Our starting design was a nanobody of 121 residues, set against the PRC barrel domain of the ribosome maturation factor RimM from Hahella chejuensis.

The target: EGEYYWRQLEGLTVFTSEGVNIGRVSHLIETGANDVLVVIGSAESIDKRERLIPYLPGQFIENIDLDKNLMVVDWDPDF

The starting nanobody: EVQLVESGGGVVQPGGSLRLSCAASGFTFSDTPIPWYRQAAGIERELIARISSRNNTKYVDSVKGRFTISRDNSENTMYLQMNSLRAEDTGLYYCAKIDYHAKYRDGYPIWGQGTLVTVSS

Co-folded model of the target and the binder:
């Protein structure tokens, strides 16, 4: 729940809160308002789509678990 | 050991209300999203509502406006308030904790025992 360096987020497997694997964090993009996670498909994910998820821990990020190499997001996998 | 215990089910007339509870233990409840599912006879369990660790809620269309999900982190308990109940709402109601593993396509649900809701005239 603390602050994370961008490098710590890269490579984390991303699940939706319902348990759908949508890929891995490739990198983050700076914007004027907030950072954005670029999530790309992996061998384990449901598809190979690129998804852009706002890095807003109070809104879209449920949990980050560096020990398990995963992140849980509140995101519609079809978006 | 992860445990989920549902309660509050019962028999109610159409148009009535019930409040279900899901008491949780064996994990850090306050940072865990908890979905509610239901299972009518002869069909698979279906997700009906969920609440994120930040109190963001989502509902399937068939229950929107009738059901309200909430959580009390101090009691490690989630609630499902069900209003305007219909015969179609009859079934076993479950909460679940989703376990995640980086090598899997899908998370693994850990289920409670369920609580029965019967809506009949």
């Amino acid at each position: 729940e603390g602050e994370y360096y961008w490098r710590q987020l890269e490579g984390l497997t991303v699940f939706t809160s319902e348990g759908v694997n949508i890929g891995r964090v490739s990198h983050l993009i700076e914007t004027g308002a907030n950072d954005v996670l670029v999530v790309i498909g992996s061998a384990e994910s449901i598809d190979k789509r690129e998804r852009l998820i706002p890095y807003l821990p109070g809104q879209f990020i449920e949990n980050i678990d560096l020990d398990k190499n995963l992140m849980v997001v509140d995101w519609d996998p079809d978006f | 050991e992860v445990q989920l215990v549902e309660s509050g089910g019962g028999v109610v007339q159409p148009g009535g209300s019930l409040r279900l509870s899901c008491a949780a233990s064996g994990f850090t409840f306050s940072d865990t999203p908890i979905p509610w599912y239901r299972q009518a006879a002869g069909i698979e369990r279906e997700l009906i509502a969920r609440i994120s660790s930040r109190n963001n809620t989502k509902y399937v269309d068939s229950v929107k406006g009738r059901f309200t999900i909430s959580r009390d982190n101090s009691e490690n308990t989630m609630y499902l308030q069900m209003n305007s109940l219909r015969a179609e709402d009859t079934g076993l109601y479950y909460c679940a904790k989703i376990d995640y593993h980086a090598k899997y396509r899908d998370g693994y649900p850990i289920w409670g025992q369920g609580t029965l809701v019967t809506v009949s005239s």

Every structure and outcome here was computed, and none was measured at the bench. Numbering runs sequentially along each chain, following no antibody scheme.

All three binding loops reached the target. In CDR1, Pro33 rested on the target's Ser17 and Glu62. CDR2 faced acidic ground, where its Arg50 formed salt bridges with Glu18 and Asp74 of RimM. In CDR3, Tyr100 nestled among the target's Phe15, Gly19, Leu70 and Val72, and the backbone further along that loop hydrogen-bonded to target Gly19 and Asn21. This design was our first lead, and each mutant was built from the current lead and compared with it.

## Mutant 1: R50S, A102D, Y104F

Binder Arg50 held those two salt bridges, Ala102 touched target Thr13, and the backbone of Tyr104 bonded to target Asn21. After these swaps, the binder showed a large predicted loss in affinity. It could no longer be placed reliably on the target. Removing a positive charge and adding a negative one may have suited this acidic surface poorly, but no single swap could be blamed.

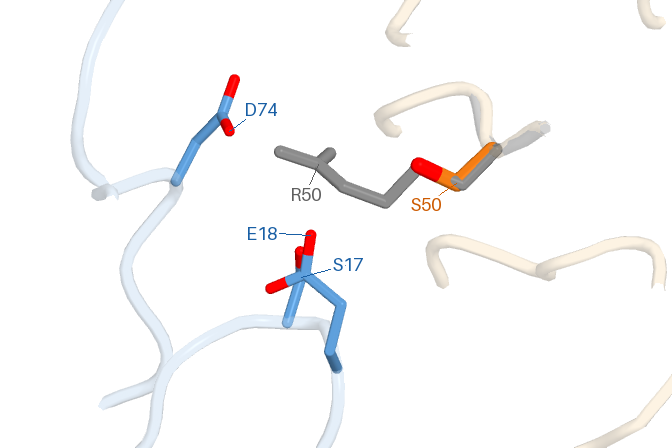
R50S laid onto the earlier pose, with the old side chain gray, the new one orange, and target Ser17, Glu18 and Asp74 blue. Only one of the repeated predictions is pictured each time, with dashes for its possible hydrogen bonds; the discussion ignores those that don't recur across predictions.

## Mutant 2: R54F

Arg54, in CDR2, paired with target Glu1 and leaned on Gly58. The R54F variant was predicted to bind better, and it became the current lead. The phenylalanine gave up the salt bridge and lay against target Gly58 and Glu62. A flat ring may have been worth more here than an ion pair with a potentially mobile chain end.

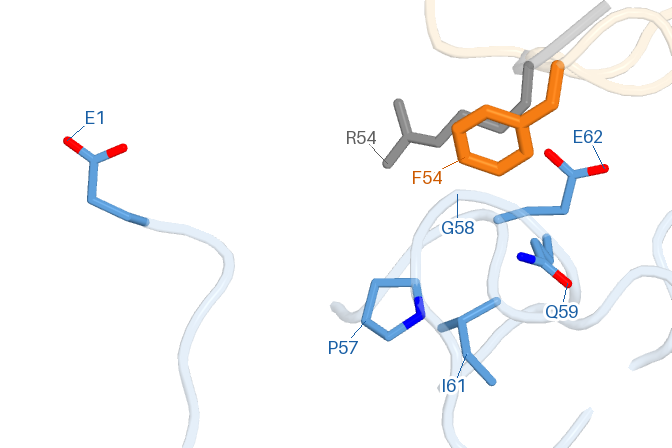
R54F with target Glu1, Gly58, Gln59 and Glu62.

## Mutant 3: P33Y

Pro33 was CDR1's foothold on target Ser17 and Glu62. The model suggested that P33Y left affinity lower than before. Tyrosine kept both partners, but the contacts around Glu62 rearranged, and binder Tyr100 lost its hydrogen bond to target Ser17. The larger ring seemed to fit at its neighbours' expense.

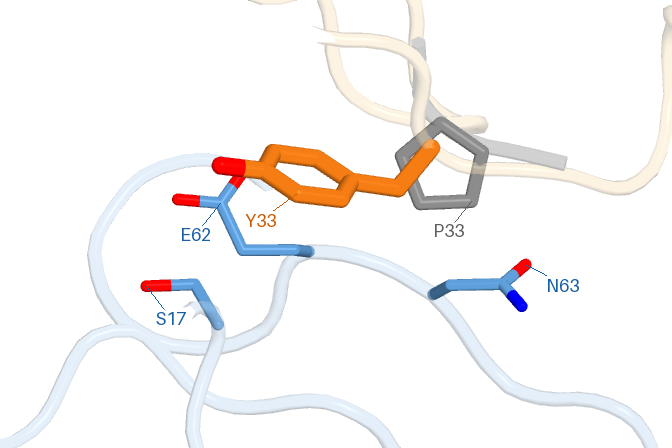
P33Y with target Ser17, Glu62 and Asn63, the old binder laid onto the new pose.

## Mutant 4: A102P

Ala102, in CDR3, sat against Thr13 on a target strand. With A102P, computed affinity diminished versus the current lead. Proline still touched Thr13, but binder Tyr100 came away from target Leu70. Proline restricts the backbone and has no amide hydrogen, either of which might have disturbed the loop.

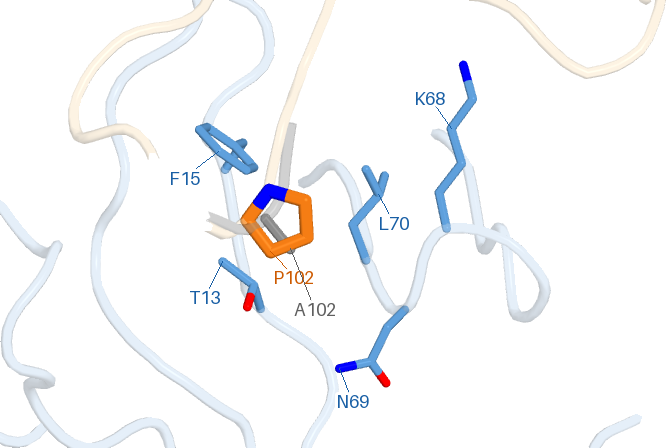
A102P with target Thr13, Phe15 and Leu70.

## Mutant 5: H101D, A102N, Y104G

Binder His101 grazed target Phe15 and Leu70, while Ala102 and Tyr104 met target Thr13 and Asn21, respectively. What followed from changing all three was a severe predicted impairment of binding. No dependable pose emerged, so there were no new contacts to explain it.

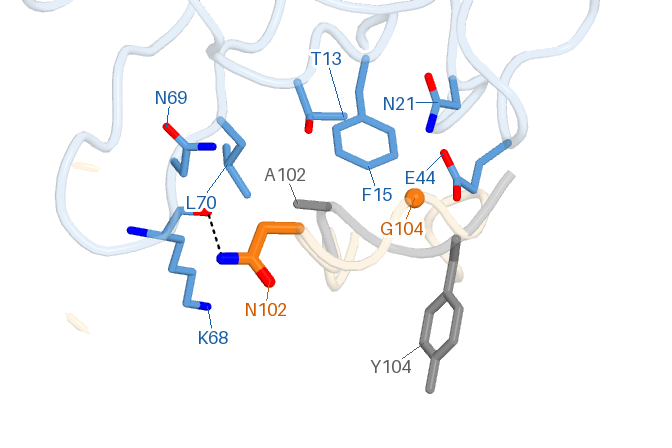
A102N and Y104G with target Thr13, Phe15, Asn21 and Leu70.

## Mutant 6: I34M

Ile34, in CDR1, had no lasting contact with the target. The binder bearing I34M was predicted to engage RimM more tightly than the current lead, and it took over that role. Methionine made no steady contact either, and a hydrogen bond from binder Arg50 to target Ser17 disappeared. The contacts did not explain the gain. This position usually points into a nanobody's core, so better support for the loops was one possibility.

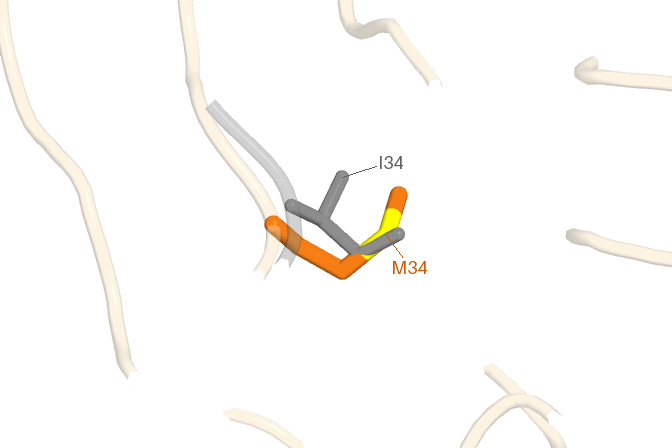
I34M, with no target residue near enough to be drawn.

## Mutant 7: S53R

Ser53, in CDR2, hydrogen-bonded to target Glu62 through both backbone and side chain. After S53R, predicted affinity was about level with the current lead, which stayed in place. Arginine still bonded to Glu62 and added a salt bridge to target Glu1, but binder Phe54 lost its packing against target Gln59 and Glu62. The gains and losses may have cancelled.

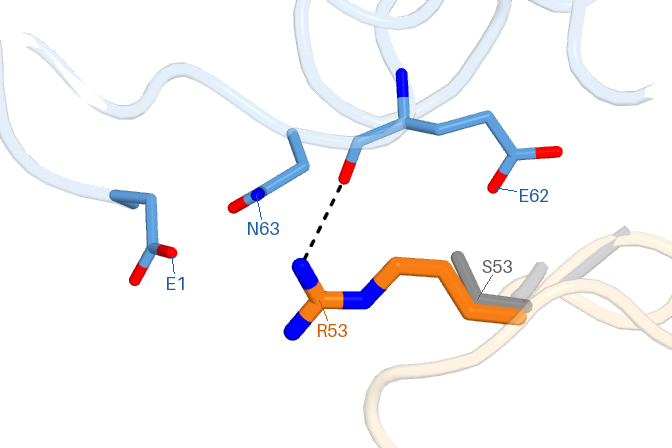
S53R with target Glu1, Glu62 and Asn63.

## Mutant 8: A102P

This swap came up again, now in a binder carrying Met34, with Ala102 still against target Thr13. The A102P variant was again predicted to bind worse. Proline kept the Thr13 contact, and this time nothing was lost elsewhere. That pointed toward a cost in loop shape, which the contacts alone could not reveal.

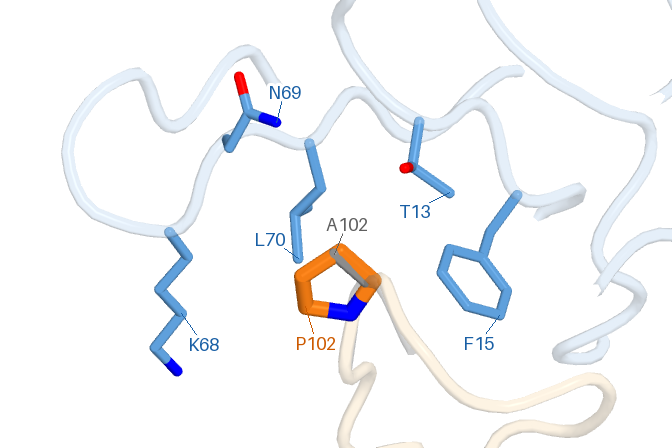
A102P with target Thr13, Lys68 and Asn69.

## Mutant 9: K103H, R105Q, G107N

Binder Lys103 lay near a like charge, target Arg24. Further along CDR3, Arg105 and Gly107 paired backbone to backbone with target Asn21 and Gly19, and Arg105 also touched target Ile46. The model suggested that these swaps left affinity far lower than before.

His103 only brushed target Glu44. Gln105 and Asn107 bonded to the backbone of target Ser45 and Gly19, but both original backbone pairings were gone. The new bonds were probably poor substitutes for that close alignment of the chains.

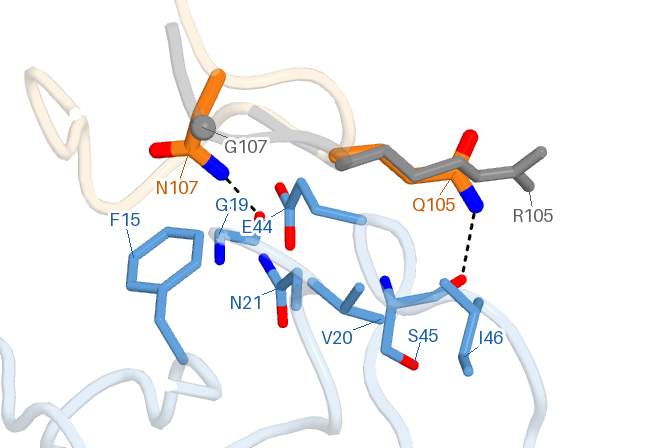
R105Q and G107N with target Gly19, Asn21, Ser45 and Ile46.

## Mutant 10: H101D

His101 of CDR3 made only glancing contact with target Phe15 and Leu70. With H101D, computed affinity was roughly retained, and the current lead stood. Aspartate skimmed the same two residues, suggesting that this side chain bore little of the load.

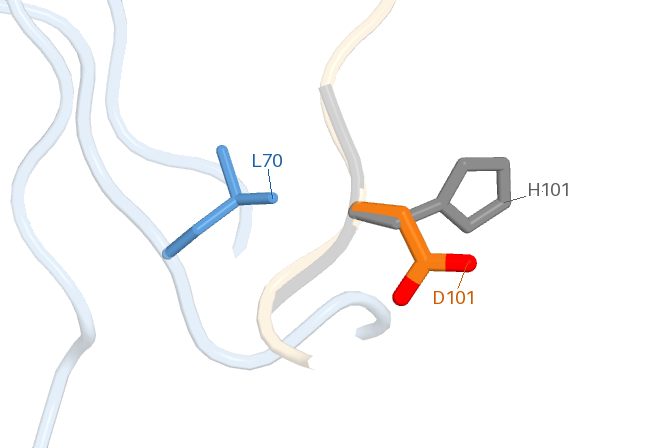
H101D with target Leu70.

## Mutant 11: S53R, H101D, K103R

Binder Ser53 bonded to target Glu62, His101 skirted target Phe15 and Leu70, and Lys103 sat near target Arg24. What followed from the three swaps was a predicted enhancement of binding, and all were carried into the current lead.

Arg53 bonded to Glu62 and packed against it, Asp101 stayed peripheral, and Arg103 lightly touched target Glu44. Binder Ile98 gained contact with target Glu18, while Phe54 lost contact with Glu62. Since the first two swaps had each been neutral alone, eased repulsion from Arg24 was a plausible reason. But arginine is positive too, and K103R was not tested alone, so the credit belonged to the combination.

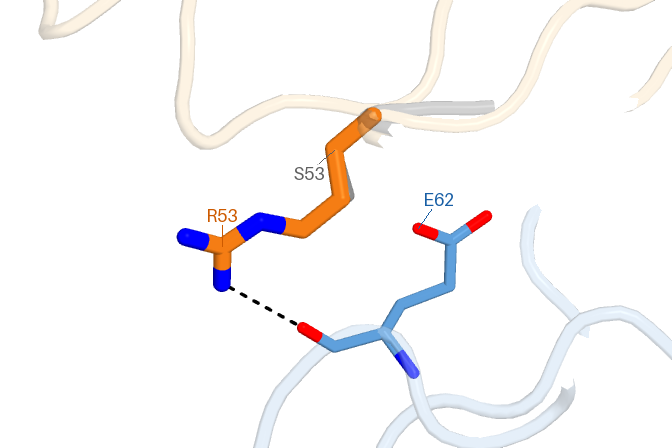
S53R with target Glu62.

## Mutant 12: F54L, K58H, A102Q

Binder Phe54 lay on target Gly58, Lys58 just reached target Asp76, and Ala102 met target Thr13. The binder bearing these swaps was expected to engage RimM much less tightly than the current lead. Yet Leu54 kept its partner, His58 hydrogen-bonded to target Asp74, and Gln102 added a bond to target Asn69. The contacts did not account for the loss, though the missing ring or the extra bulk at 102 might have contributed.

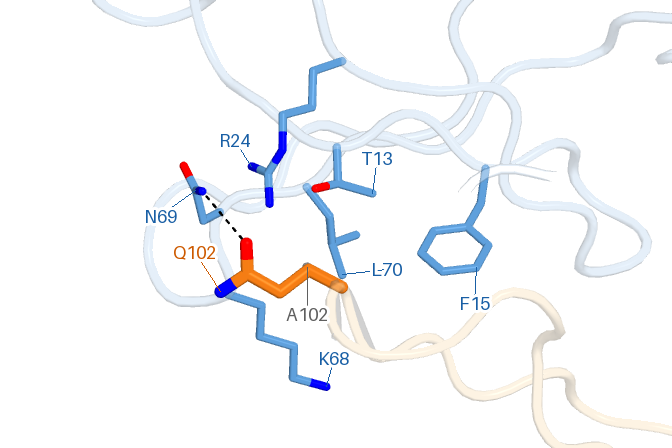
A102Q with target Thr13, Arg24 and Asn69.

## Mutant 13: D31E, R103L, Y104G

Asp31 of CDR1 had no steady partner. In CDR3, Arg103 grazed target Glu44 and Tyr104 bonded to target Asn21. After these swaps, the binder showed a steep predicted loss in affinity. Glu31 remained unengaged, and Leu103 brushed target Arg24 and Glu44. Gly104 kept its backbone bond to Asn21, but neighbouring Arg105 lost its own. Glycine may have loosened the loop, although its effect was not isolated.

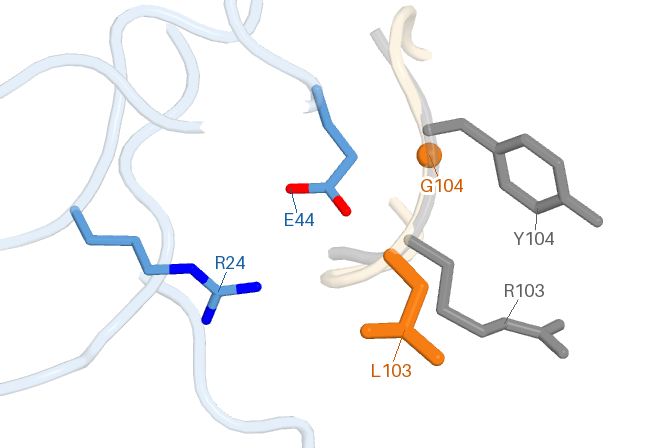
Y104G and R103L with target Arg24 and Glu44.

## Mutant 14: A102F

Binder Ala102, with just a methyl for a side chain, rested on target Thr13. The A102F variant was predicted to bind far worse. Phenylalanine touched both Thr13 and target Asn69, so more contact brought no benefit. The likely reading was that a small residue let CDR3 settle more comfortably against the barrel.

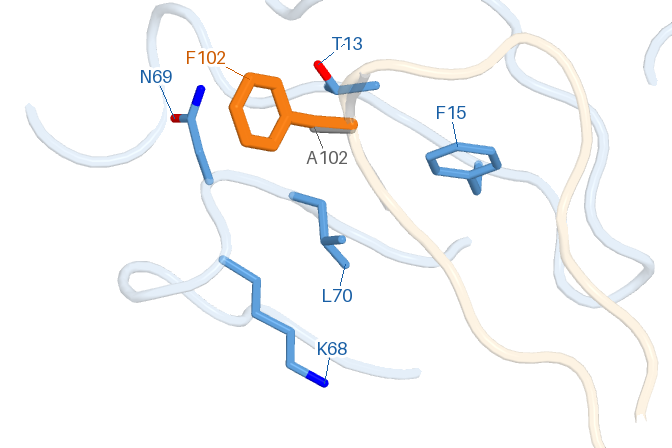
A102F with target Thr13, Phe15 and Asn69.

## Mutant 15: S52T, A102N, R105A

Binder Ser52 lay at the fringe of target Glu62 and Asp74, and Ala102 met target Thr13. Binder Arg105 bonded to target Asn21 and stretched across Glu44 and Ile46. The model suggested that these swaps left affinity much lower than before.

Thr52 gained a hydrogen bond to Glu62, and Asn102 bonded to the backbone of target Lys68 and Asn69. Ala105 made backbone bonds to Asn21 and Glu44 but lacked arginine's packing. Polar groups must shed water to pair up, so the new bonds may have repaid little of what was lost.

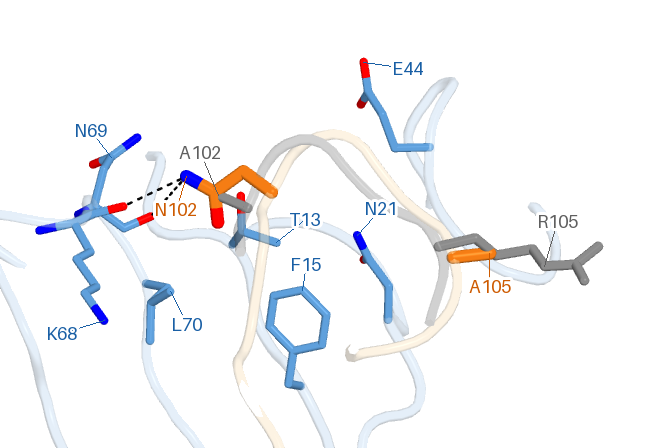
A102N and R105A with target Thr13, Asn21, Glu44, Lys68 and Asn69.

## Mutant 16: G107Q

Gly107 of CDR3 paired its backbone with that of target Gly19. With G107Q, computed affinity diminished sharply versus the current lead. Glutamine lay against target Phe15 and Gly19, but the pairing vanished, as did the bonds from binder Tyr104 and Arg105 to target Asn21. A side chain here apparently pushed a whole stretch of the loop out of alignment.

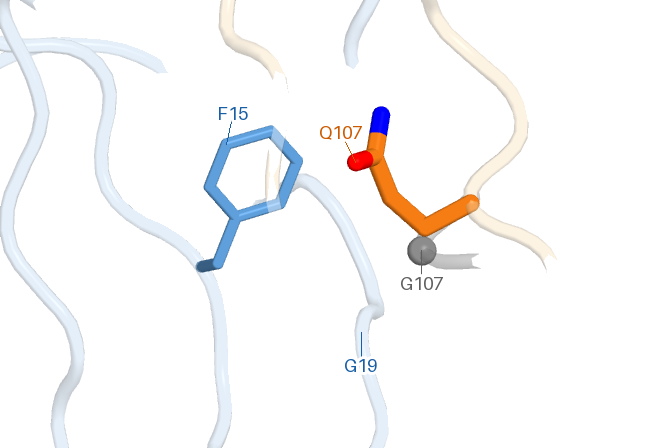
G107Q with target Phe15 and Gly19.

## Mutant 17: S52K, R105L, G107L

Binder Ser52 skimmed target Glu62 and Asp74, while Arg105 and Gly107 held the target backbone at Asn21 and Gly19. What followed from replacing them was a major predicted impairment. The model found no convincing placement for the binder. Losing Gly107 was a reasonable suspect, given the previous mutant, but the other swaps could have added to it.

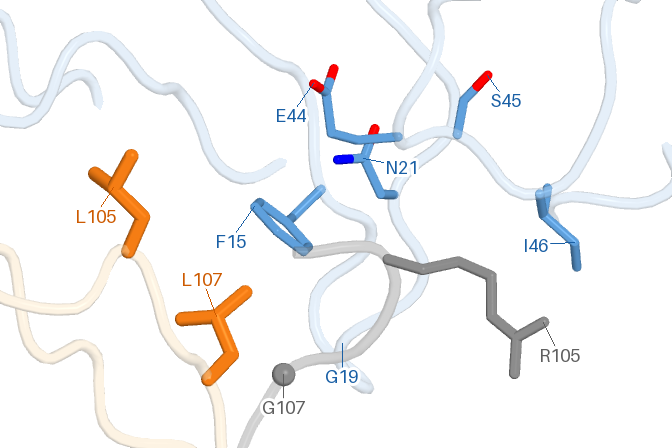
R105L and G107L laid onto the earlier pose, with target Gly19, Asn21, Glu44 and Ile46.

## Mutant 18: R105A

Binder Arg105 had two roles, bonding to target Asn21 through its backbone and lying across target Glu44 and Ile46. The binder bearing R105A was predicted to engage RimM far less tightly than the current lead. Alanine preserved the backbone bond and lost the packing. This suggested that the long side chain mattered in its own right, perhaps helped by its positive charge near Glu44.

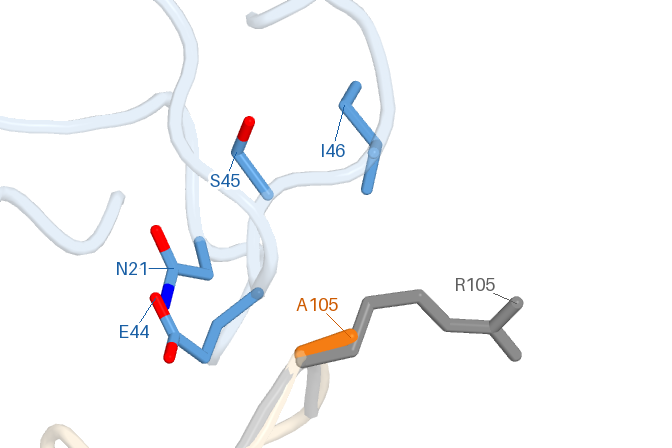
R105A with target Asn21, Glu44, Ser45 and Ile46.

## Mutant 19: I98T, Y104G, D106R

Within CDR3, Ile98 touched target Glu18, Tyr104 bonded to target Asn21, and Asp106 brushed target Phe15 and Gly19. After these swaps, the binder showed a large predicted loss in affinity. Its pose was too uncertain to interpret. Every mutant containing Y104G had fared badly, which hinted at an overly flexible loop, though each carried other swaps too.

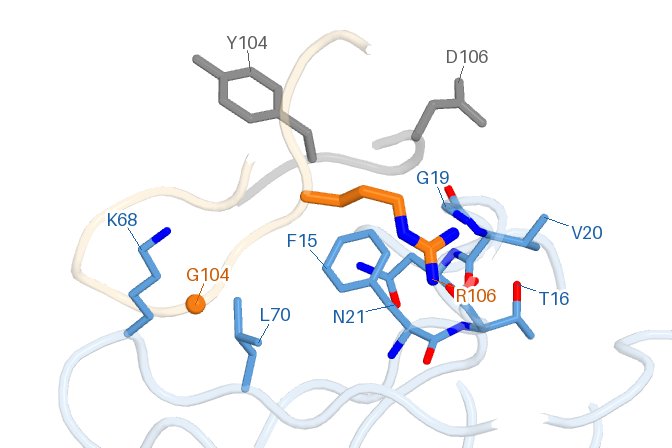
Y104G and D106R laid onto the earlier pose, with target Phe15, Gly19 and Asn21.

## The design and its target

The best design overall was mutant 11, which differed from the start by I34M, S53R, R54F, H101D and K103R. It was predicted to bind far better than the starting nanobody, with a confidently modelled interface.

Its sequence: EVQLVESGGGVVQPGGSLRLSCAASGFTFSDTPMPWYRQAAGIERELIARISRFNNTKYVDSVKGRFTISRDNSENTMYLQMNSLRAEDTGLYYCAKIDYDARYRDGYPIWGQGTLVTVSS

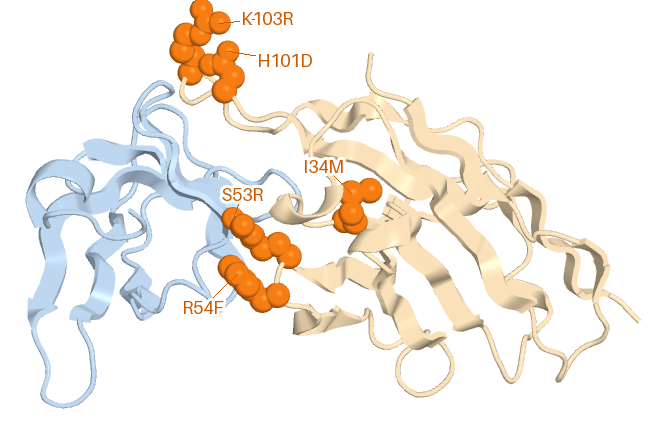
The whole final complex, with the target pale blue, the binder pale orange, and side chains that differ from the start as orange spheres.

So what did this target want? In CDR2, the predictions favored a mix of charge and packing, with Arg50 paired to target Glu18 and Asp74 and an aromatic Phe54 over target Gly58. In CDR1, they preferred compact proline to tyrosine at 33, and methionine to isoleucine at 34. Binder Arg53, Asp101 and Arg103 were favored as a set.

In CDR3, the predictions favored a loop lying close along the target, with its backbone bonded to Gly19 and Asn21. That meant small alanine at 102, long arginine at 105 and glycine at 107. Tyr100 covered the target's hydrophobic patch of Phe15, Leu70 and Val72, though it was never swapped, and the case for keeping Tyr104 and Arg50 rested on combined swaps and their contacts.

The predictions argued against proline or bulk at binder position 102, against trimming Arg105, and against adding a side chain at 107. Several mutants gained hydrogen bonds and still lost modelled affinity, so preserving the fit of that loop appeared to matter more than adding contacts around it.